Client: Which surface does my minibinder cover? The target is a DUF4174 domain-containing protein from Pseudoalteromonas.

Target sequence: MLLNKTVFHLVVAIKLGMVYPAWADTYTLEQLRWQSRVLVMCALQERNLTRLAAKFNQQELDKRRLRIFANSYFGVFELNTDHMQLSPLEFQLCDDMPESTAHLIGLDGTIKASYRFENLNENTIYRDIDAMPMRQLELSRLKAR

Starting binder: SPIEELIEEIEEAIEELKEDIEEAPPEAAKEYSAKAEALEEKINYVIENVKGGYGELLHLETQLYKPIFELEEIAAKQ

Backbone model:
């Protein structure tokens, strides 16, 4: 049946994730406040940006509500979403920051730690988050359940 | 241009992934070949159909390096 072929092609395209909305929502740091922790990678000329981001385990990011953004030539883009949704932050985020540095922003929207890329690793980030008072509160609430 | 440079980086990462798959144990090679094929299709779709798709390509490049690092970890344990 001709209709079945059309439905099959549409299902295959959707299954392969070939339809992207046009569509990226724009976020500000204020909109992320009290929703997510943020790691911002300030690196306009760093070629290893995506390699660094790829070393983070998505489940460990999700547990901590940690989102990773990169300042690139075309703006600030999220790298850690598995939904192919891109959310540029305001371009001013890295204006006062050194090149090839990452900045950990807590739930309250303030910078809690900064890292040079040469010292950036997943376990250090998780340890710094887990030491935060708001993270300790989250963990104690999970234990009480 | 920056987007052409990014596409070249992605092509190099795809080649690296394919080389790592060829050296992987058979079970991993089968799984990661399917992942590589799916990623290549998404990348080609964005290049051909998404205007200004720089951010989409950055995300897909990040997703390319995940299996590369996973296969390198598997190889290091052997």
């Amino acid at each position: 049946m001709l209709l079945n072929k059309t439905v099959f092609h549409l299902v295959v395209a959707i299954k392969l994730g070939m339809v992207y909305p046009a569509w990226a929502d724009t976020y500000t740091l204020e909109q992320l406040r009290w929703q997510s922790r943020v790691l911002v990678m300030c690196a306009l000329q760093e070629r290893n940006l995506t390699r660094l981001a790829a070393k983070f385990n998505q489940q460990e990011l999700d547990k901590r509500r940690l989102r990773i953004f990169a300042n690139s030539y075309f703006g600030v883009f999220e790298l850690n979403t598995d939904h192919m949704q891109l959310s540029p932050l305001e371009f001013q985020l890295c204006d006062d920051m050194p090149e090839s540095t990452a900045h950990l922003i807590g739930l309250d929207g303030t910078i809690k730690a900064s890292y040079r890329f040469e010292n950036l690793n997943e376990n250090t980030i998780y340890r710094d988050i887990d030491a935060m008072p708001m993270r300790q509160l989250e963990l104690s609430r999970l234990k009480a359940r | 241009s920056p987007i052409e440079e990014l596409i070249e980086e992605i092509e190099e990462a795809i080649e690296e992934l394919k080389e790592d798959i060829e050296e992987a144990p058979p079970e991993a090679a089968k799984e990661y070949s399917a992942k590589a094929e799916a990623l290549e299709e998404k990348i080609n779709y964005v290049i051909e159909n998404v205007k200004g798709g720089y951010g989409e390509l950055l995300h897909l490049e990040t997703q390319l390096y995940k299996p590369i690092f996973e296969l390198e970890e598997i190889a290091a344990k052997q």

Consultant: It covers the target helix around Thr50 to Lys55, a largely hydrophobic patch including Phe74 and Met84, and the region near Leu16. Every structure and binding change here is computed rather than measured, reflecting how a model judges each variant's interface.

Client: Does mutating glutamate 41 to arginine, lysine 42 to arginine and tyrosine 45 to leucine push affinity up or down? On the target, the originals respectively touch Leu16, graze Leu16 and Tyr20, and rest against Met18 and Tyr20.

Consultant: Sharply down, by prediction. No reliable bound arrangement emerges. The lost ring or added positive charge could be responsible.

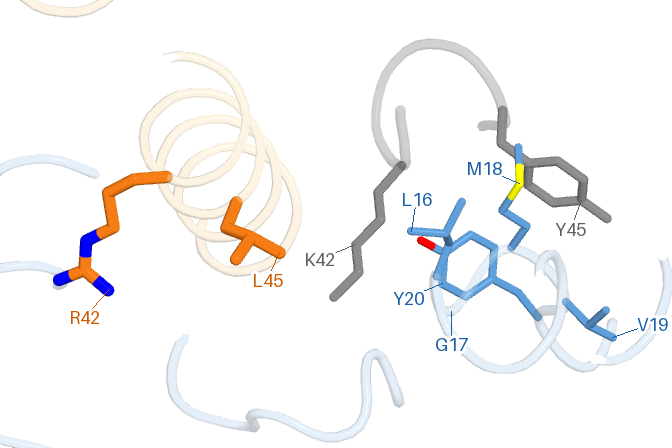
Tyrosine 45 to leucine and lysine 42 to arginine, overlaid near target Leu16, Met18 and Tyr20, with old side chains gray, new ones orange and target residues blue. These views use one predicted model apiece and draw its polar contacts as dashes; a bond that most other predictions lack is treated as absent in the text.

Client: Should tyrosine 54 to methionine and histidine 59 to methionine go into affinity maturation? The tyrosine meets target Phe74; the histidine touches target Met84 and hydrogen-bonds to Thr81's backbone.

Consultant: No; they seem to undermine modelled binding badly. Docking becomes uncertain, perhaps because methionine supplies neither a ring nor a comparable hydrogen bond.

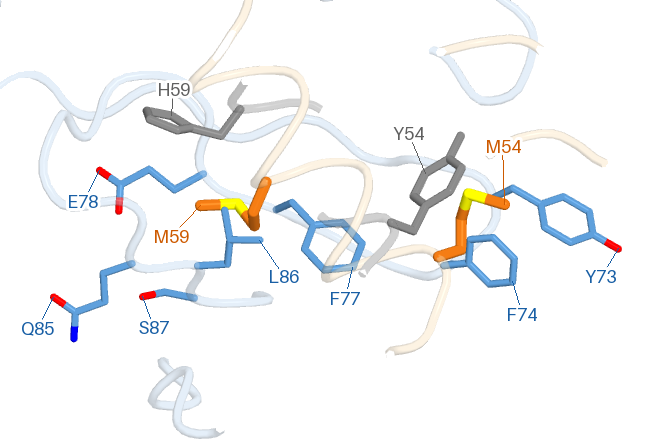
Tyrosine 54 and histidine 59 to methionine, overlaid near target Phe74, Phe77 and Leu86.

Client: Do tyrosine 45 to methionine, lysine 66 to valine and phenylalanine 69 to tyrosine weaken or strengthen the grip? The originals contact target Met18 and Tyr20; Ala54 and Phe56's backbone; and Arg51, Ala54 and Lys55.

Consultant: They greatly weaken the predicted grip, leaving no dependable placement. Valine cannot replace lysine's hydrogen bond to that backbone, which may contribute.

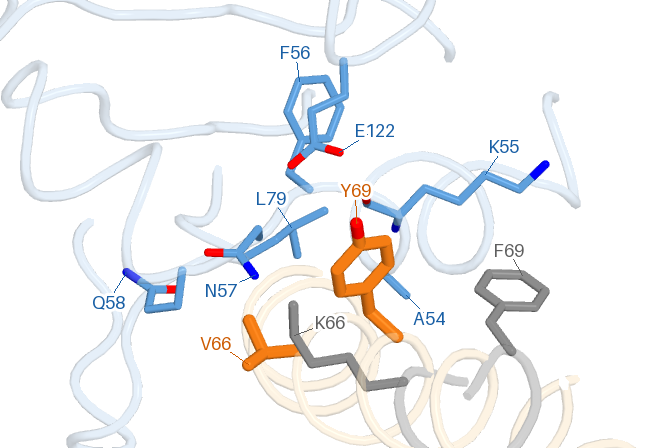
Lysine 66 to valine and phenylalanine 69 to tyrosine, overlaid near target Ala54 to Phe56.

Client: Which way does affinity move with glutamate 41 to aspartate, glutamate 56 to lysine and phenylalanine 69 to tyrosine? The glutamates touch target Leu16 and Leu86 respectively, and the ring lies along the target helix.

Consultant: Far down, the model suggests, with no convincing complex. The hydroxyl at binder position 69 is a repeat suspect, though not tested alone.

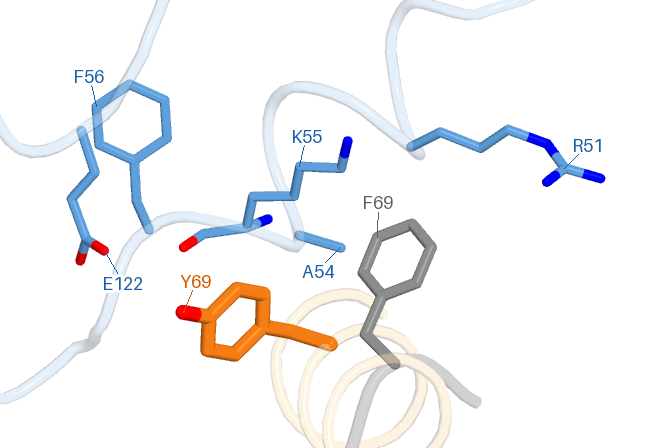
Phenylalanine 69 to tyrosine, overlaid near target Arg51, Ala54 and Lys55.

Client: Should I include proline 2 to threonine, glutamate 41 to methionine and tyrosine 65 to histidine? Their present target partners are Tyr73 and Phe74; Leu16; and Thr50 and Arg51.

Consultant: No; expected binding falls steeply and the binder's position is unresolved. Histidine may cover the target helix less well than tyrosine.

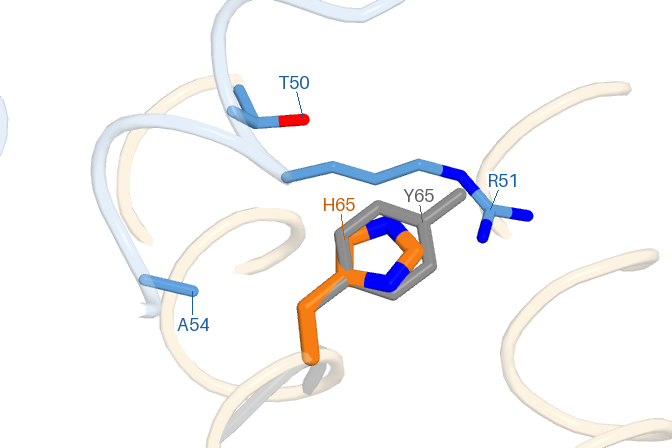
Tyrosine 65 to histidine, overlaid near target Thr50 and Arg51.

Client: How does the grip respond to glutamate 56 to aspartate, glutamate 61 to glycine and phenylalanine 69 to leucine? They currently touch target Leu86, hydrogen-bond to target Thr50 and cover target Ala54 and its neighbours, respectively.

Consultant: It is predicted to weaken severely, with no trustworthy fit. Glycine forfeits the hydrogen bond and may destabilize the binder's third helix.

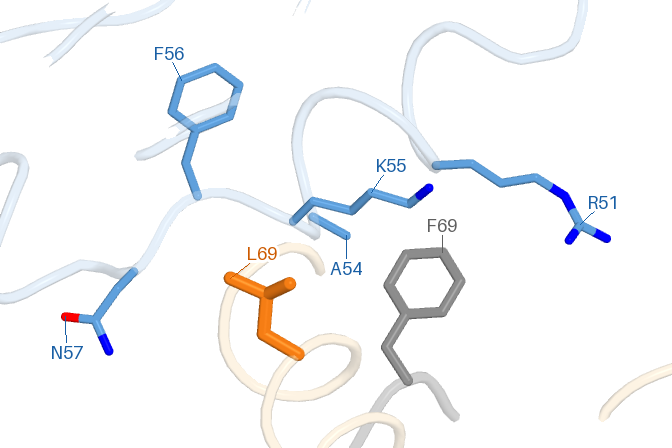
Phenylalanine 69 to leucine, overlaid near target Arg51, Ala54 and Lys55.

Client: Is affinity up or down with lysine 42 to phenylalanine and tyrosine 54 to threonine? The lysine skims target Leu16 and Tyr20; the tyrosine leans on target Phe74.

Consultant: Far down in the prediction, without a clear docking position. Threonine is plausibly too short to replace the aromatic contact.

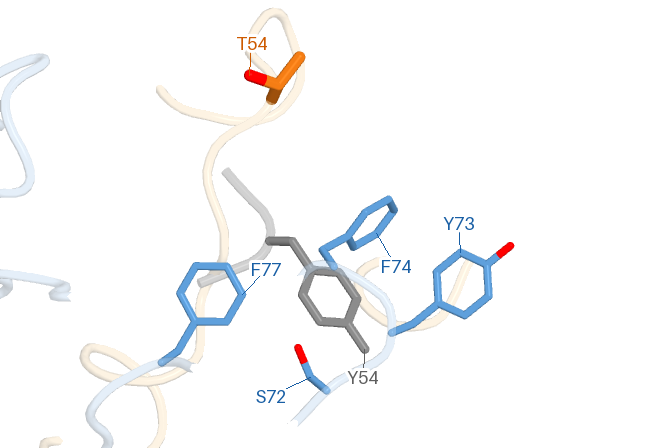
Tyrosine 54 to threonine, overlaid near target Phe74.

Client: Do glutamate 16 to aspartate and lysine 66 to isoleucine merit inclusion? The glutamate forms a salt bridge with target Arg51, and the lysine bonds to target Phe56's backbone.

Consultant: No; computed binding suffers heavily, and no settled complex appears. Both interactions may need long polar side chains.

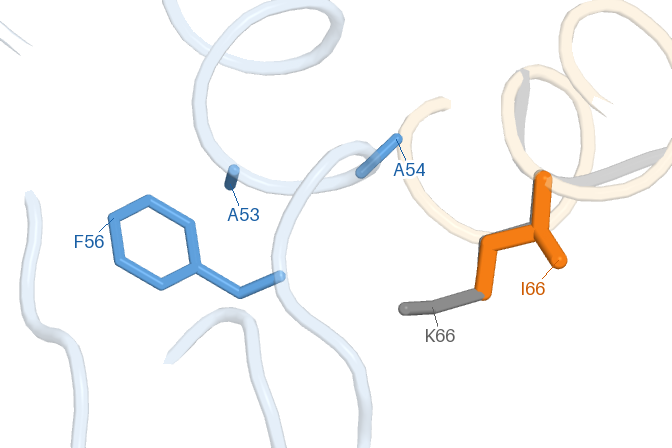
Lysine 66 to isoleucine, overlaid near target Ala54 and Phe56.

Client: Would glutamate 5 to tryptophan and lysine 42 to valine loosen or tighten the hold? The first only brushes target Arg47, the second target Leu16 and Tyr20.

Consultant: Loosen it greatly, says the model, which cannot place the binder reliably. Such faint contacts don't explain the loss.

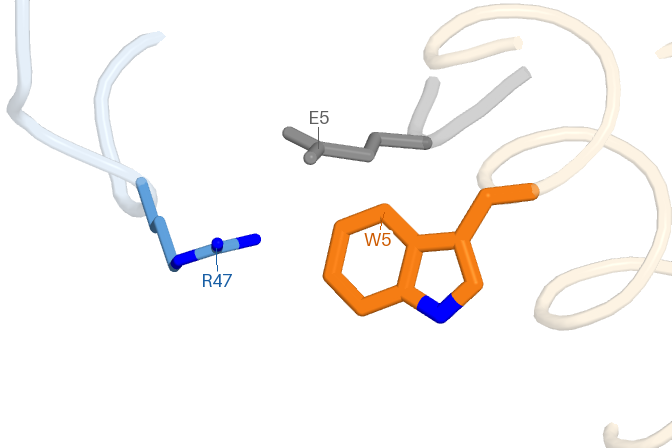
Glutamate 5 to tryptophan, overlaid near target Arg47.

Client: Where do proline 2 to arginine, glutamate 22 to lysine and proline 67 to histidine push affinity? Only the first steadily touches the target, at Tyr73 and Phe74.

Consultant: Up, by prediction, so this variant becomes the current lead. Binder Arg2 keeps those contacts, and binder Leu58 gains target Thr50. Removing a proline from within the third helix may steady it, though no mutation is isolated.

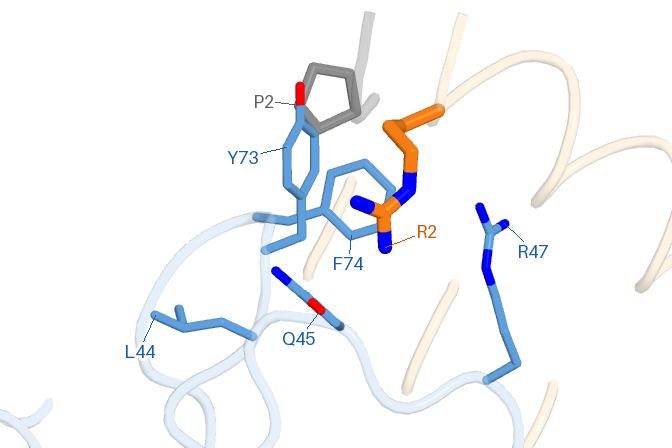
Proline 2 to arginine, near target Arg47, Tyr73 and Phe74.

Client: Should that lead take tyrosine 45 to phenylalanine, glutamate 56 to isoleucine and glutamate 61 to lysine? The first now lacks steady contact, the second grazes target Leu86, and the third hydrogen-bonds to target Thr50.

Consultant: No; predicted binding drops sharply. The phenylalanine skims target His9 and the isoleucine target Leu86. The lysine touches target Thr50 without the hydrogen bond, and binder Leu58 loses that partner, so disruption there seems a likely cause.

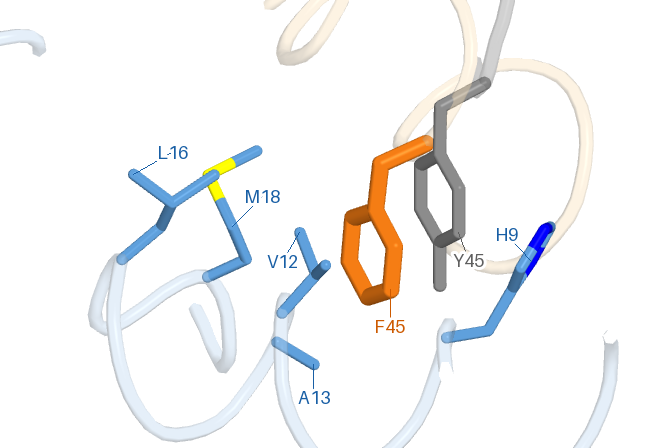
Tyrosine 45 to phenylalanine, near target His9 and Val12.

Client: Do isoleucine 3 to glutamate and tyrosine 45 to phenylalanine weaken or strengthen the grip? The isoleucine touches target Phe74; the tyrosine has no steady partner.

Consultant: They strengthen the modelled grip, and both are kept. Binder Glu3 retains target Phe74, while binder Phe45 meets target Lys15. That extra packing may help.

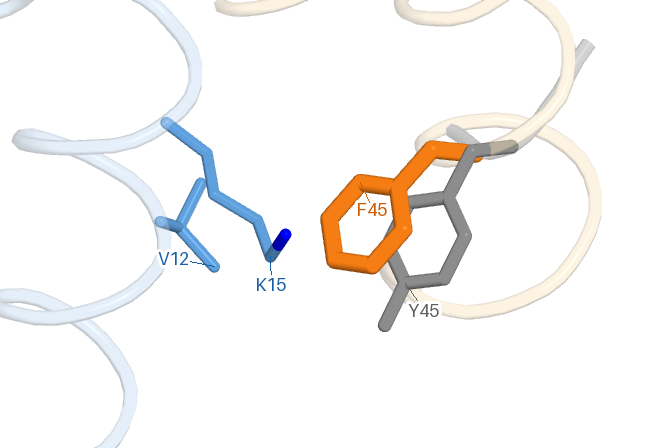
Tyrosine 45 to phenylalanine, overlaid near target Val12 and Lys15.

Client: Does affinity rise or fall with arginine 2 to glutamate, glutamate 61 to arginine and phenylalanine 69 to lysine? The arginine now bonds to target Leu44's backbone and touches target Arg47, Tyr73 and Phe74. The others hold the target helix.

Consultant: Predicted affinity plunges, with no credible docking. Any relief of repulsion near target Arg47 may be outweighed by lost contacts and new positive charges near target Arg51 and Lys55.

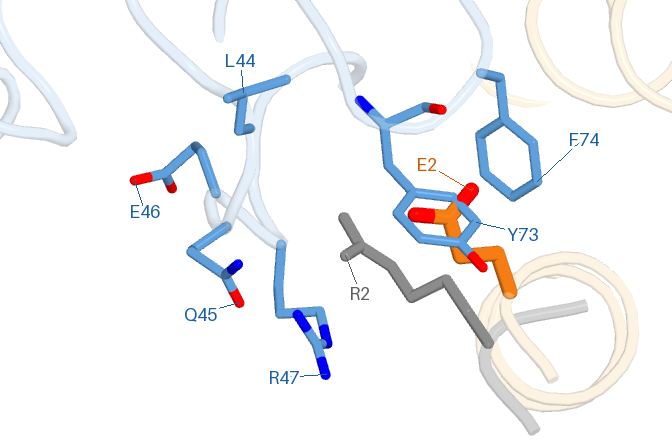
Arginine 2 to glutamate, overlaid near target Leu44, Arg47 and Tyr73.

Client: Should valine 50 to phenylalanine and glutamate 56 to arginine go forward? The valine, in a loop, grazes target Val12; the glutamate now touches target Met18 and hydrogen-bonds to Tyr20.

Consultant: No; expected binding is much poorer. The binder shifts, its Glu3 losing target Phe74 and its His59 gaining target Asp82. The phenylalanine finds no steady partner, and the arginine merely brushes target Met84 and Leu86, probably a poor home for its charge.

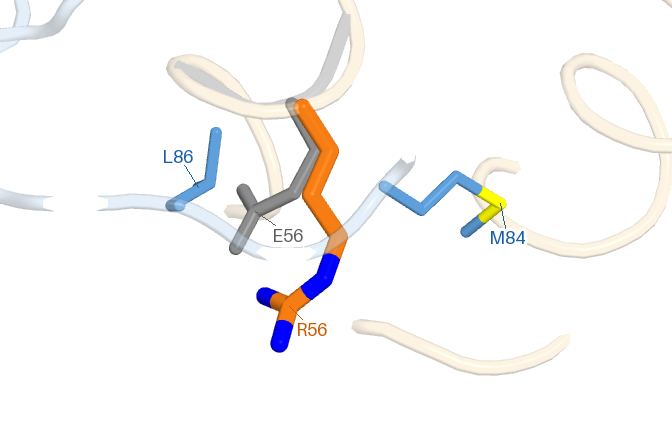
Glutamate 56 to arginine, overlaid near target Met84 and Leu86.

Client: Is the grip weaker or stronger with glutamate 3 to tyrosine and valine 50 to phenylalanine? The originals touch target Phe74 and, lightly, Val12.

Consultant: Weaker, as computed. The phenylalanine reaches target Phe8, but the tyrosine has no lasting contact and binder Arg2 stops packing against target Arg47. The losses apparently outweigh the gain.

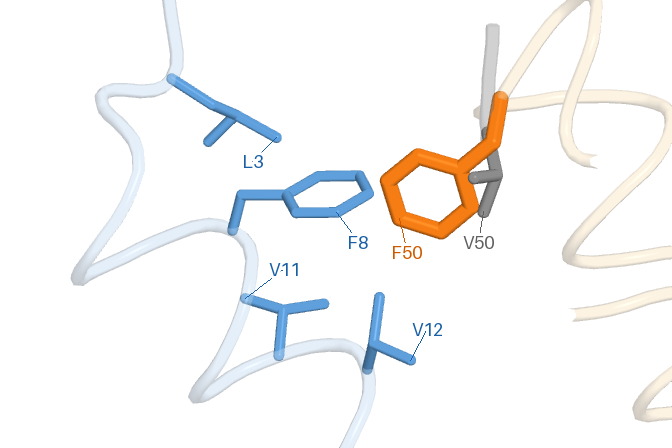
Valine 50 to phenylalanine, near target Phe8 and Val12.

Client: Which direction does affinity take with arginine 2 to leucine and tyrosine 65 to alanine? The arginine contacts target Leu44, Arg47, Tyr73 and Phe74; the tyrosine covers target Thr50 and Arg51.

Consultant: Steeply down in the model, leaving the placement in doubt. Losing both arginine's hydrogen bond and tyrosine's broad face could explain it.

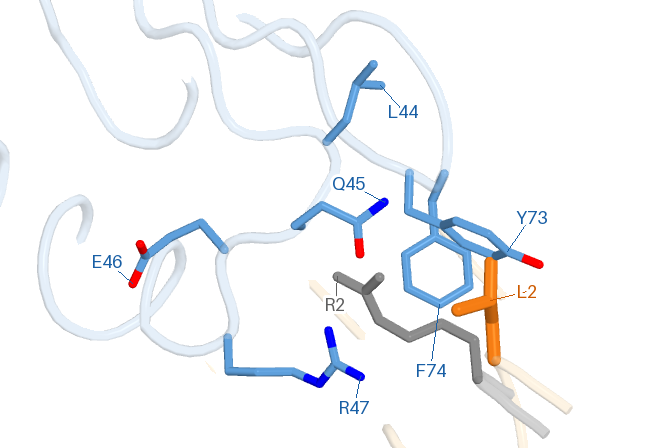
Arginine 2 to leucine, overlaid near target Leu44, Arg47 and Phe74.

Client: Do glutamate 5 to aspartate, glutamate 48 to lysine and glutamate 56 to isoleucine belong in the maturation round? The first now forms a salt bridge with target Arg47, the second has no steady contact, and the third meets target Met18 and Tyr20.

Consultant: Yes; they boost predicted binding and join the current lead. Aspartate keeps the bridge, and isoleucine nestles against target Leu16 and Met84, although binder Leu58 loses target Phe77. The hydrophobic match may help. Since Ile56 and Phe45 both appear in improved binders, their earlier setback probably owes more to glutamate 61 to lysine.

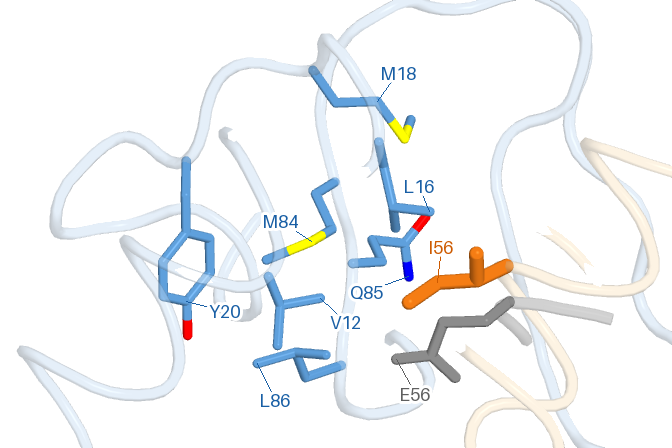
Glutamate 56 to isoleucine, near target Leu16 and Met84.

Client: Do isoleucine 56 to proline, leucine 58 to methionine and threonine 62 to valine weaken or strengthen the grip? Their target partners are Leu16 and Met84; Thr50; and Ala53 and Ala54.

Consultant: They weaken it greatly, by prediction. Methionine reaches target Thr50, Phe74, Phe77 and Met84, and valine target Thr50 and Ala54, but proline only grazes target Met18. The binder shifts: its Glu16 gains a salt bridge to target Arg51, its Arg2 leaves target Arg47, and its Lys42 loses a hydrogen bond to target Leu16's backbone. Proline may disturb the helix, outweighing the new contacts.

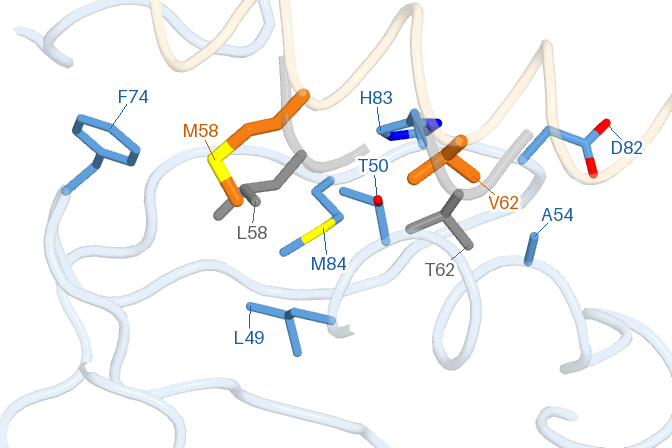
Leucine 58 to methionine and threonine 62 to valine, near target Thr50, Ala54 and Phe74.

Client: Which design is best overall?

Consultant: The current lead, predicted to bind far better than the start, with a confidently modelled interface. Its new residues are Arg2, Glu3, Asp5, Lys22, Phe45, Lys48, Ile56 and His67.

Final binder: SREEDLIEEIEEAIEELKEDIKEAPPEAAKEYSAKAEALEEKINFVIKNVKGGYGILLHLETQLYKHIFELEEIAAKQ

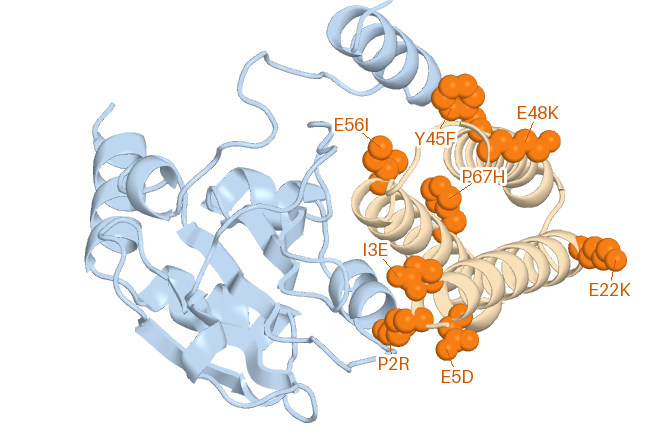
The final complex, with the target pale blue, the binder pale orange and changed side chains as orange spheres.

Client: What does this target want from a binder?

Consultant: The predictions favor a third helix carrying the binder's Tyr65 and Phe69 against the target helix, with Glu61 hydrogen-bonding to target Thr50 and Lys66 to target Phe56's backbone. The binder's Tyr54, Arg2 and Glu3 gather around target Phe74, and an acid at position 5 pairs with target Arg47. Hydrophobic residues suit the remaining surface: binder Phe45 against target Val12 and Lys15, and binder Ile56 against target Leu16 and Met84.

They disfavor shrinking the binder's aromatics at 54, 65 and 69, losing the hydrogen bonds at 61 and 66, positive charge at 56 or 61, phenylalanine at 50, and proline in the third helix. Because the mutations come in groups, each preference remains an inference.